Biochemist: What surface does this antibody Fv cover on its target, a quercetin dioxygenase-like cupin family protein from Actinomycetes?

Structural biologist: It covers several strands and neighboring loops, where hydrophobic side chains lie among acidic and basic ones. Every structure here is predicted, and each verdict on binding is computed from those models rather than measured.

Biochemist: The target sequence is: MQKTSLTALARHELEHAQNSSSGRSAKTVFGGREHALRQTLIALREGVTMGDHESPGDATVHVLSGRIELTTADASWSGWNGDLIIVPDAIHNVRALEDSVLLLTVVKKA

The starting Fv, numbered sequentially along each chain, is: VH: EVQLQQSGAELVKPGSSVKISCKTSGDSFTDYLFNWVKQSHGKSLEWIGNIDPDTGRTRYNQKFKGKATLTVDKSSSTAYIQLNSLTSEDSAVYYCARKPWWDSPDSLSEYEYWGQGTTLTVSS VL: DIVMTQSPASLSASVGDTVTITCRASEFINDFLTWYQQKQGGSPQLLVYAASNLADAVPSRFSGSGSGTQFSLKINRLQPEDFGTYYCQHHRSYPLAFGGGTKLEIK

Backbone model:
């Protein structure tokens, strides 16, 4: 049996992101080749953009702390602490509007 | 260090087919989306298509449908482009390039890695 | 399909100069614009993503700007290693498309 404190990991990864030159830090919480599900905790310093990206399957972003903006060519959506964003099937980027931690969950499409 | 190693230059006759390989070193082949790009005589680059190496799902630029076929071999960490019914207009340098998926551990680097290119010459 | 128009097609400059290359999209692409550098004999290398973000290890003398349909790449204090060809590419939607390129030559 394995357990991970997302609260503790979020604090750790945000501190790491704050001290890195890129302003970004991530940790895979669950996944691997044996699993269709992958969960990755991502910390971003205010003002940092990740992207452009697309997901290999169905994906959600849970904002654990802070505030982010997810943008596609046609629309954008802001997420605050506690929000769950359904990631569109489109090329996108994510910008941290303040120091933020998010949990990315992906299930790969066939 | 990540390297994309493409197969060597090809000199072929019109009407034939060719298969160009793009081999990556490392265990994370399926964490990337692989794109193929054509460069003709120092002209603008043209996007041919891409392939998800885990599922084999492809996208093609309409201009290259029927001309190009993208495949992968997961066991050898190699992506392929096959070009059919070759004419002199297919003479170009062909590049593979990889970009991490959103959920890849490498997405934080934002790096795209390009192969060294493969020169294809179609000549009578 | 979205067409990328890049100008100038070629540019001569001296070491130490400041140069600006522009790229225009035929449709709104927000900030989904990438800049690449291709040195002679090499493959394209990422310089700028999301219109204005420098890729890792890219010198700060490079800067990208713009959104919507008009974009620029600026290179300050041009160095000998900066000569080559520069391309923009949009990532708004498939198919992806490149600009025609700008060849930057030493004067």
């Amino acid at each position: 049996m394995q357990k991970t404190s997302l609260t503790a990991l979020a604090r750790h990864e945000l501190e790491h992101a704050q001290n890195s030159s890129s302003g970004r830090s991530a940790k895979t919480v669950f996944g691997g080749r044996e699993h269709a599900l992958r969960q990755t905790l991502i910390a971003l310093r205010e003002g940092v953009t990740m992207g452009d990206h697309e997901s290999p399957g169905d994906a959600t972003v849970h904002v654990l702390s802070g505030r982010i903006e997810l943008t596609t060519a046609d629309a954008s959506w802001s997420g605050w602490n506690g929000d769950l964003i359904i990631v569109p099937d489109a090329i996108h980027n994510v910008r941290a509007l303040e120091d933020s931690v998010l949990l990315l969950t992906v299930v790969k499409k066939a | 260090e990540v390297q994309l190693q493409q197969s060597g230059a090809e000199l072929v006759k019109p009407g034939s087919s060719v298969k160009i390989s793009c081999k990556t070193s490392g265990d994370s082949f399926t964490d990337y989306l692989f794109n193929w790009v054509k460069q003709s005589h120092g002209k603008s680059l043209e996007w041919i298509g891409n392939i998800d190496p885990d599922t084999g799902r492809t996208r093609y630029n309409q201009k290259f449908k029927g001309k190009a076929t993208l495949t992968v071999d997961k066991s050898s960490s190699t992506a392929y482009i096959q070009l059919n019914s070759l004419t002199s207009e297919d003479s170009a340098v062909y590049y593979c390039a990889r970009k991490p998926w959103w959920d890849s551990p490498d997405s934080l680097s934002e790096y795209e890695y390009w192969g060294q290119g493969t020169t294809l010459t179609v000549s009578s | 399909d979205i067409v990328m128009t890049q100008s100038p097609a070629s540019l001569s400059a001296s070491v130490g100069d400041t140069v600006t290359i522009t790229c225009r999209a035929s449709e709104f692409i927000n900030d989904f614009l990438t800049w690449y550098q291709q040195k002679q004999g090499g493959s394209p290398q990422l310089l700028v993503y999301a219109a204005s973000n420098l890729a890792d290890a890219v010198p700060s003398r490079f800067s990208g700007s713009g959104s919507g349909t008009q974009f620029s790449l600026k290179i300050n204090r041009l160095q000998p290693e900066d000569f080559g060809t520069y391309y923009c590419q949009h990532h708004r939607s498939y198919p992806l498309a490149f600009g025609g390129g700008t060849k930057l030559e030493i004067k």

The first round makes light-chain R92Q, in CDR-L3. What happens?

Structural biologist: It is expected to reduce affinity sharply. Light-chain Arg92 rests against target Ala73 and forms a salt bridge with target Asp74. The glutamine variant cannot be placed reliably, but losing that charge pair is a plausible cause.

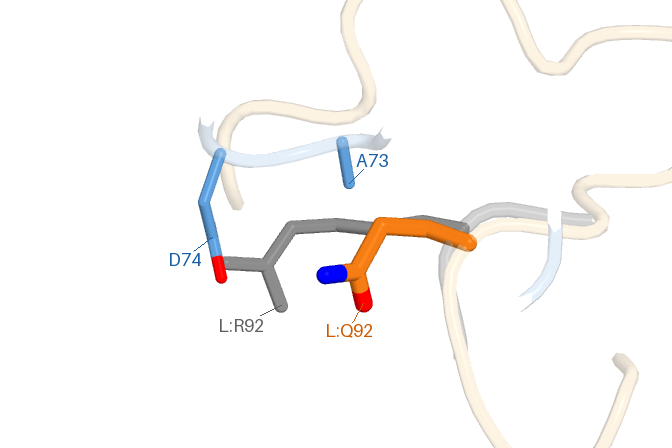
Light-chain R92Q beside target Ala73 and Asp74, with the old side chain gray, the new one orange and target residues blue. These views use one predicted model apiece and draw its polar contacts as dashes; the description keeps to bonds found in a majority of the models.

Biochemist: What about heavy-chain E110W, in CDR-H3?

Structural biologist: The calculation strongly disfavors it. The glutamate pairs with target Arg24 and hydrogen-bonds to the backbone of target Gly51. No trustworthy complex emerges with tryptophan, which lacks the charge and may be too bulky.

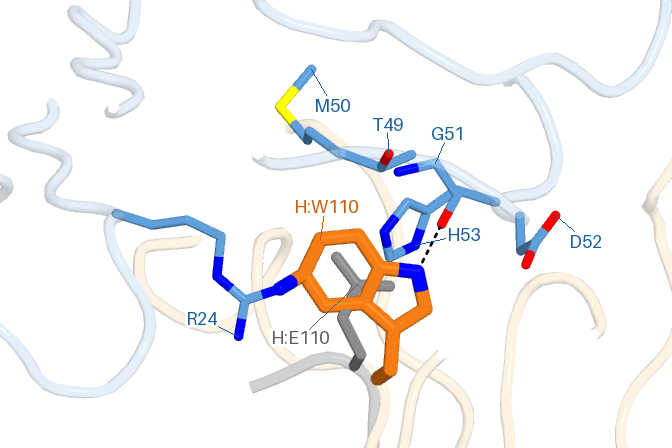
Heavy-chain E110W near target Arg24, Gly51 and Asp52.

Biochemist: And light-chain D56Y in CDR-L2, together with light-chain Y94M in CDR-L3?

Structural biologist: The pair is expected to reduce affinity. Light-chain position 56 loses its salt bridge to target Arg24. Light-chain Tyr94 hydrogen-bonds to target Glu54 and lies against it and target Ile91, whereas methionine only grazes that glutamate. Either loss could be responsible.

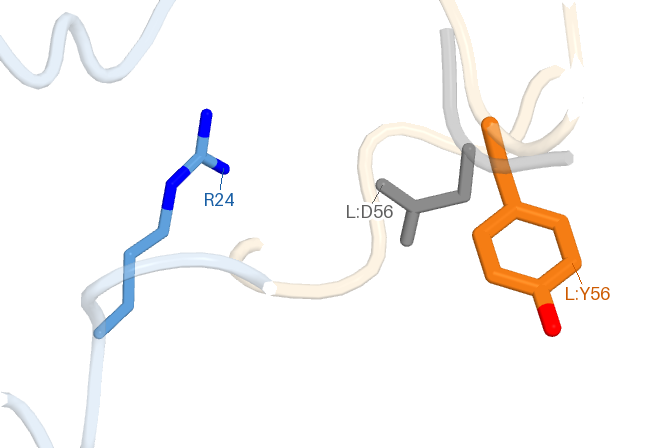
Light-chain D56Y beside target Arg24.

Biochemist: How do heavy-chain D52K in CDR-H2 and S109P in CDR-H3 fare together?

Structural biologist: They are disfavored by the calculation. Lysine turns a marginal contact with target Pro56 into a hydrogen bond to its backbone, while proline gives up serine's faint contact with target Arg24. Elsewhere, heavy-chain Asp27 gains a salt bridge to target Arg33, but heavy-chain Asp54 loses its own to target Lys108, and CDR-H3 sheds contacts with target His53 and Glu54. Charge reversal or a constrained loop could each contribute.

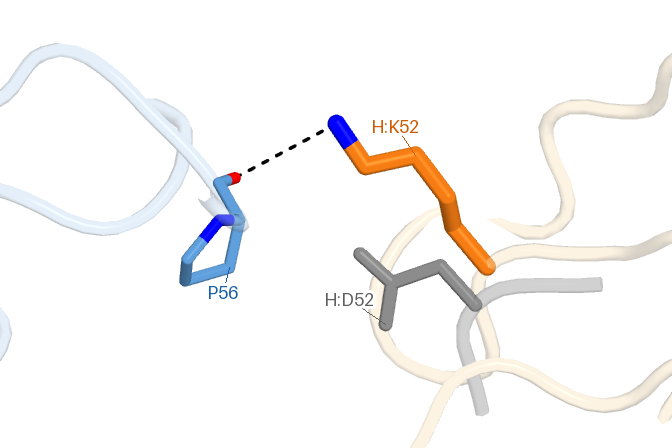
Heavy-chain D52K beside target Pro56.

Biochemist: What does heavy-chain R59N do in CDR-H2?

Structural biologist: Affinity is expected to fall. Arginine forms a salt bridge with target Glu54, while the shorter, neutral asparagine makes no lasting contact. CDR-H3 also loses contacts with target Ser25, His53 and Glu54, so the bridge may help seat the heavy chain.

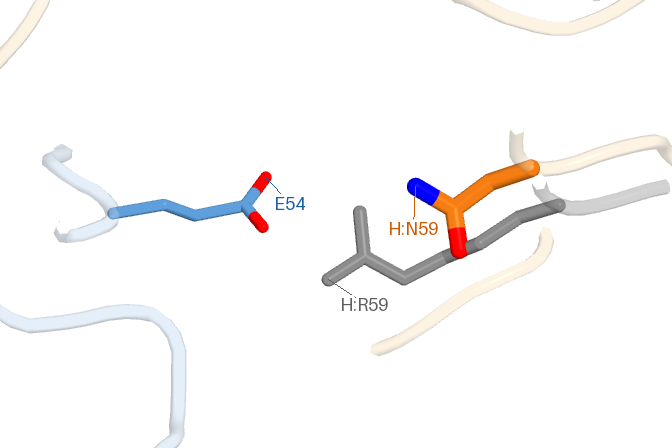
Heavy-chain R59N beside target Glu54.

Biochemist: And heavy-chain S104E, in CDR-H3?

Structural biologist: That is heavily disfavored by the calculation. The serine only brushes target Arg38, and the variant has no dependable placement, so the contacts do not explain the result.

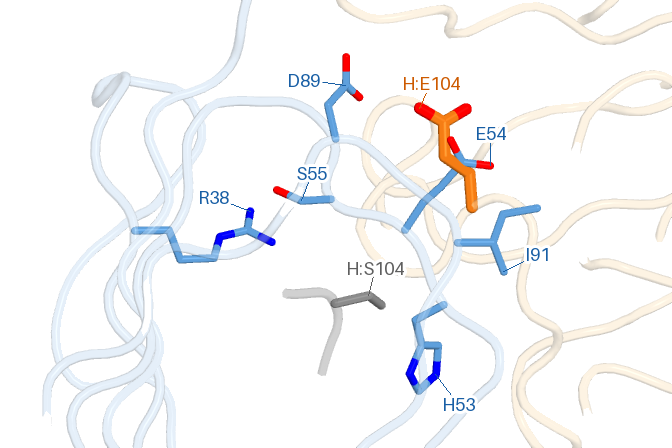
Heavy-chain S104E laid onto the earlier design's pose, near target Arg38, His53 and Glu54.

Biochemist: The next round combines heavy-chain S107L and E110K, both in CDR-H3. What follows?

Structural biologist: A large reduction in affinity is expected, so the starting Fv remains the working design. Heavy-chain Ser107 lies against target His53, and lysine would put a positive charge where heavy-chain Glu110 pairs with target Arg24. The variant's binding mode is unresolved. Losing the acid fits both this round and E110W, although the leucine could also matter.

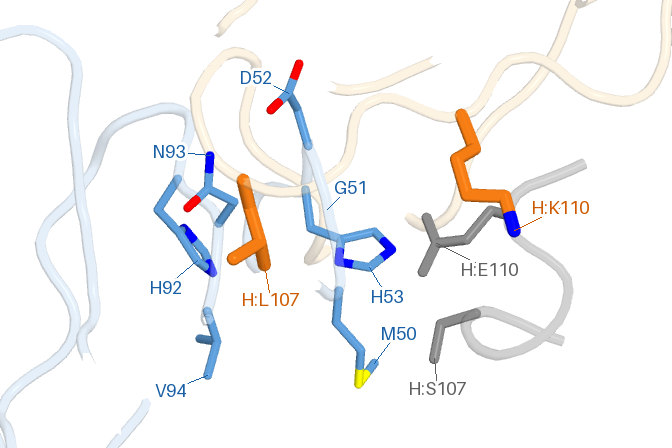
Heavy-chain E110K and S107L laid onto the earlier design's pose, near target Gly51, Asp52 and His53.

Biochemist: What about heavy-chain T55I in CDR-H2 with S109N in CDR-H3?

Structural biologist: Together they are expected to enhance affinity, and both enter the working design. Threonine contacts target Ala110, whereas isoleucine lies against target Lys108, whose hydrocarbon stem may suit it. Asparagine replaces serine's glancing contact with target Arg24 with a hydrogen bond to target Ser22.

Nearby, heavy-chain Asp52 and Asp54 gain salt bridges to target Lys108 and Arg38, respectively. Heavy-chain Asp31 loses its bridge to that arginine, and heavy-chain Trp102 loses a backbone hydrogen bond to target Glu54. Neither substitution can take the credit alone.

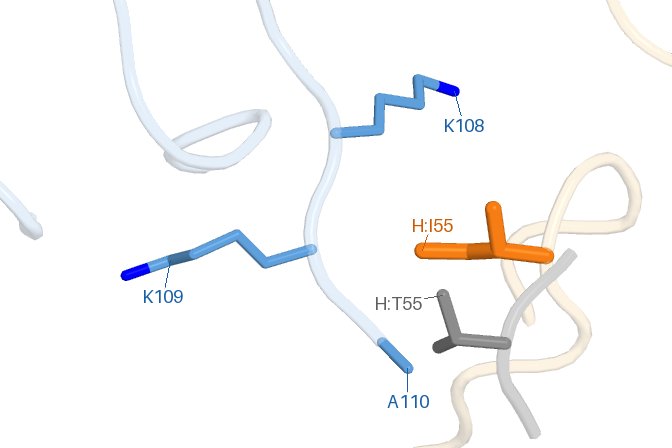
Heavy-chain T55I beside target Lys108, Lys109 and Ala110.

Biochemist: On that background, what does heavy-chain D54E do in CDR-H2?

Structural biologist: Predicted affinity is about unchanged, so aspartate stays. Both acids pair with target Arg38 and Lys108, and glutamate also leans on the lysine. The site seems to tolerate either length.

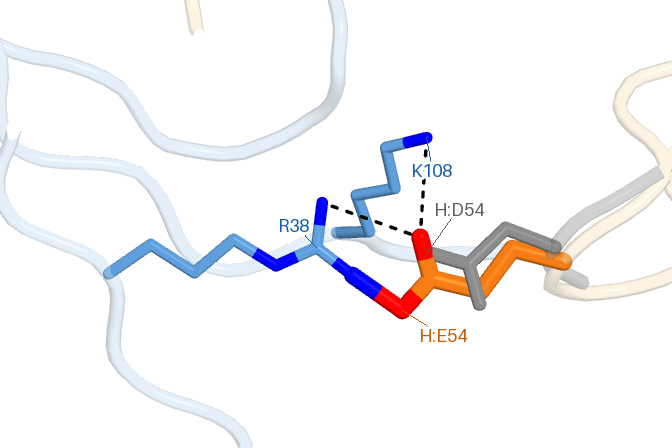
Heavy-chain D54E beside target Arg38 and Lys108.

Biochemist: And heavy-chain L108I, in CDR-H3?

Structural biologist: The calculation favors it, and it joins the working design. Both residues hydrogen-bond through their backbone to target Arg24. In this background leucine packs only against target Ala26, while isoleucine spans target Arg24, Ser25 and Ala26. Branching closer to the backbone may fit this strand better. Heavy-chain Ile55 and Asn109 also gain packing against target Lys109 and Ser22, respectively.

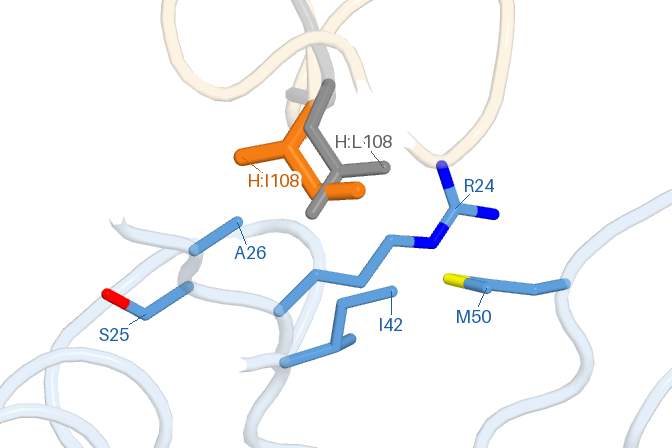
Heavy-chain L108I near target Arg24, Ser25 and Ala26.

Biochemist: What happens with heavy-chain T30E in CDR-H1 plus R59N in CDR-H2?

Structural biologist: The calculation is roughly indifferent, and neither is kept. Threonine has no stable partner, whereas glutamate forms a salt bridge with target Arg33. Asparagine again forfeits the bridge to target Glu54. Gain and loss may cancel, though the background has changed since R59N appeared alone.

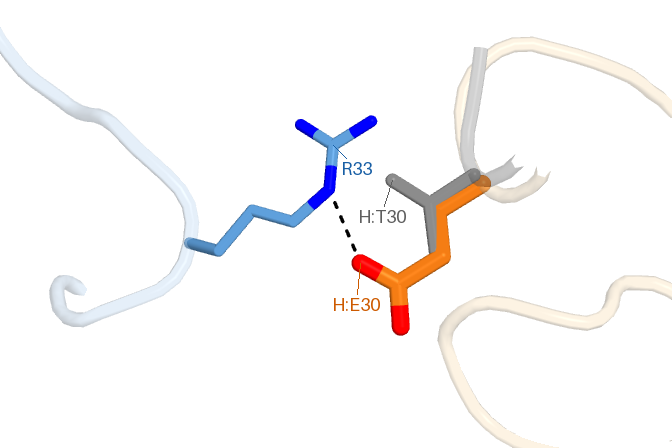
Heavy-chain T30E beside target Arg33.

Biochemist: How about heavy-chain T30D, with D103E in CDR-H3?

Structural biologist: Expected affinity stays about level, and the working design is unchanged. The new aspartate pairs with target Arg33. Heavy-chain Asp103, initially bridged to target Arg38, by now only skims the surface, while glutamate settles against target Leu104. Other contacts shift, including loss of the bridge from heavy-chain Asp52 to target Lys108, which may offset the gains.

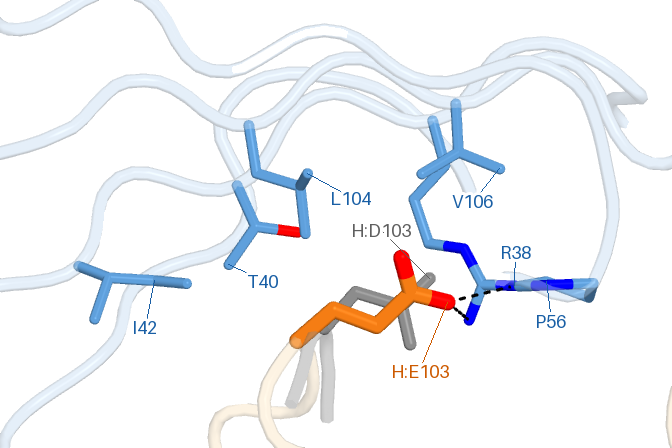
Heavy-chain D103E near target Arg38, Leu104 and Val106.

Biochemist: What does light-chain F28Y do in CDR-L1?

Structural biologist: It is essentially neutral in the calculation and is not carried forward. Either ring sits at the fringe, scarcely reaching target Ala73. Light-chain Asn30 gains a hydrogen bond to that alanine's backbone, without evident benefit.

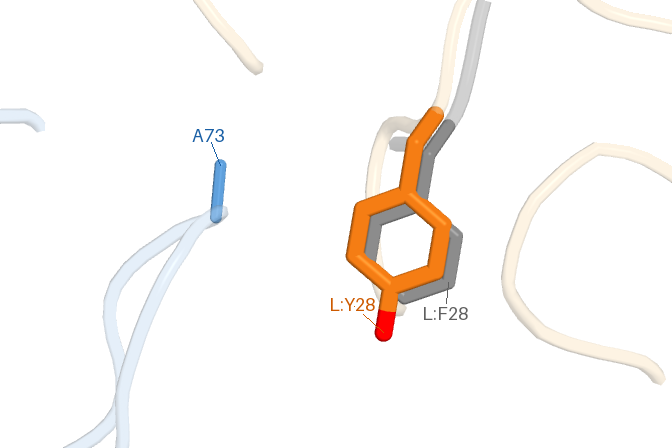
Light-chain F28Y beside target Ala73.

Biochemist: And light-chain N53Y, in CDR-L2?

Structural biologist: This substitution is expected to reduce affinity, so it is dropped. Asparagine hardly meets target Thr49, while tyrosine packs against it and forms a hydrogen bond. However, light-chain Tyr49 loses its bond to that threonine's backbone, and heavy-chain Pro105 loses its packing against target Thr40. The larger ring may displace more useful contacts than it adds.

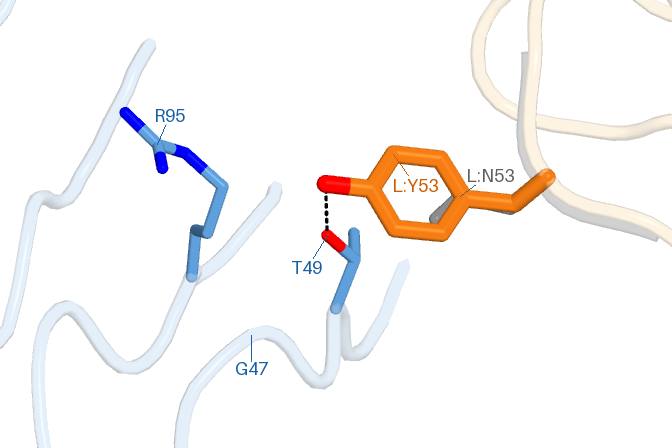
Light-chain N53Y near target Gly47, Thr49 and Arg95.

Biochemist: Which design comes out best overall?

Structural biologist: The one carrying heavy-chain T55I, L108I and S109N. The calculation strongly favors it over the start, with moderate confidence in its modelled interface.

Its sequence is: VH: EVQLQQSGAELVKPGSSVKISCKTSGDSFTDYLFNWVKQSHGKSLEWIGNIDPDIGRTRYNQKFKGKATLTVDKSSSTAYIQLNSLTSEDSAVYYCARKPWWDSPDSINEYEYWGQGTTLTVSS VL: DIVMTQSPASLSASVGDTVTITCRASEFINDFLTWYQQKQGGSPQLLVYAASNLADAVPSRFSGSGSGTQFSLKINRLQPEDFGTYYCQHHRSYPLAFGGGTKLEIK

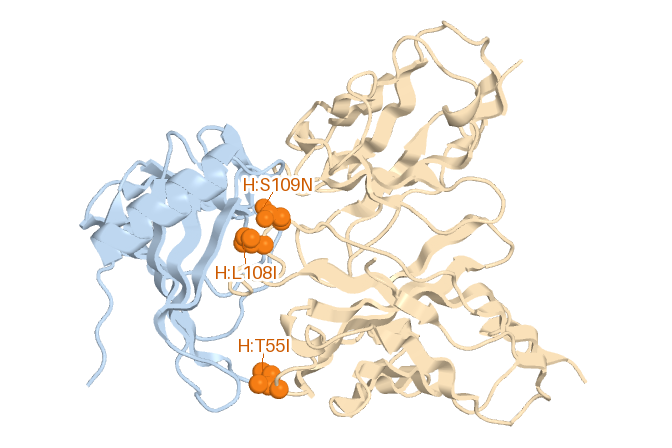
The whole final complex, with the target pale blue, the binder pale orange and side chains that differ from the start as orange spheres.

Biochemist: So what does this target want from a binder?

Structural biologist: The predictions favor a design with aromatic anchors: heavy-chain Trp102 against target Met50, Val61, Val94 and Leu104, and light-chain Phe32 against target Thr71 to Ala73 and Ile91 to Asn93. Neither is varied, so their importance is inferred from contacts. Isoleucine is favored at heavy-chain 108, as is the combination of isoleucine at heavy-chain 55 and a hydrogen-bonding asparagine at 109.

Around these, the predictions favor complementary polar groups: light-chain Arg92 facing target Asp74, heavy-chain Arg59 and probably light-chain Tyr94 facing target Glu54, and acids at heavy-chain 52 and 54 near target Lys108. They also favor keeping heavy-chain Ser104 and Glu110, although neither makes a firm contact in the final model. They argue against removing established charge pairs, placing glutamate at heavy-chain 104 or putting tyrosine at light-chain 53. An added contact should be weighed against whatever the rest of the interface gives up for it.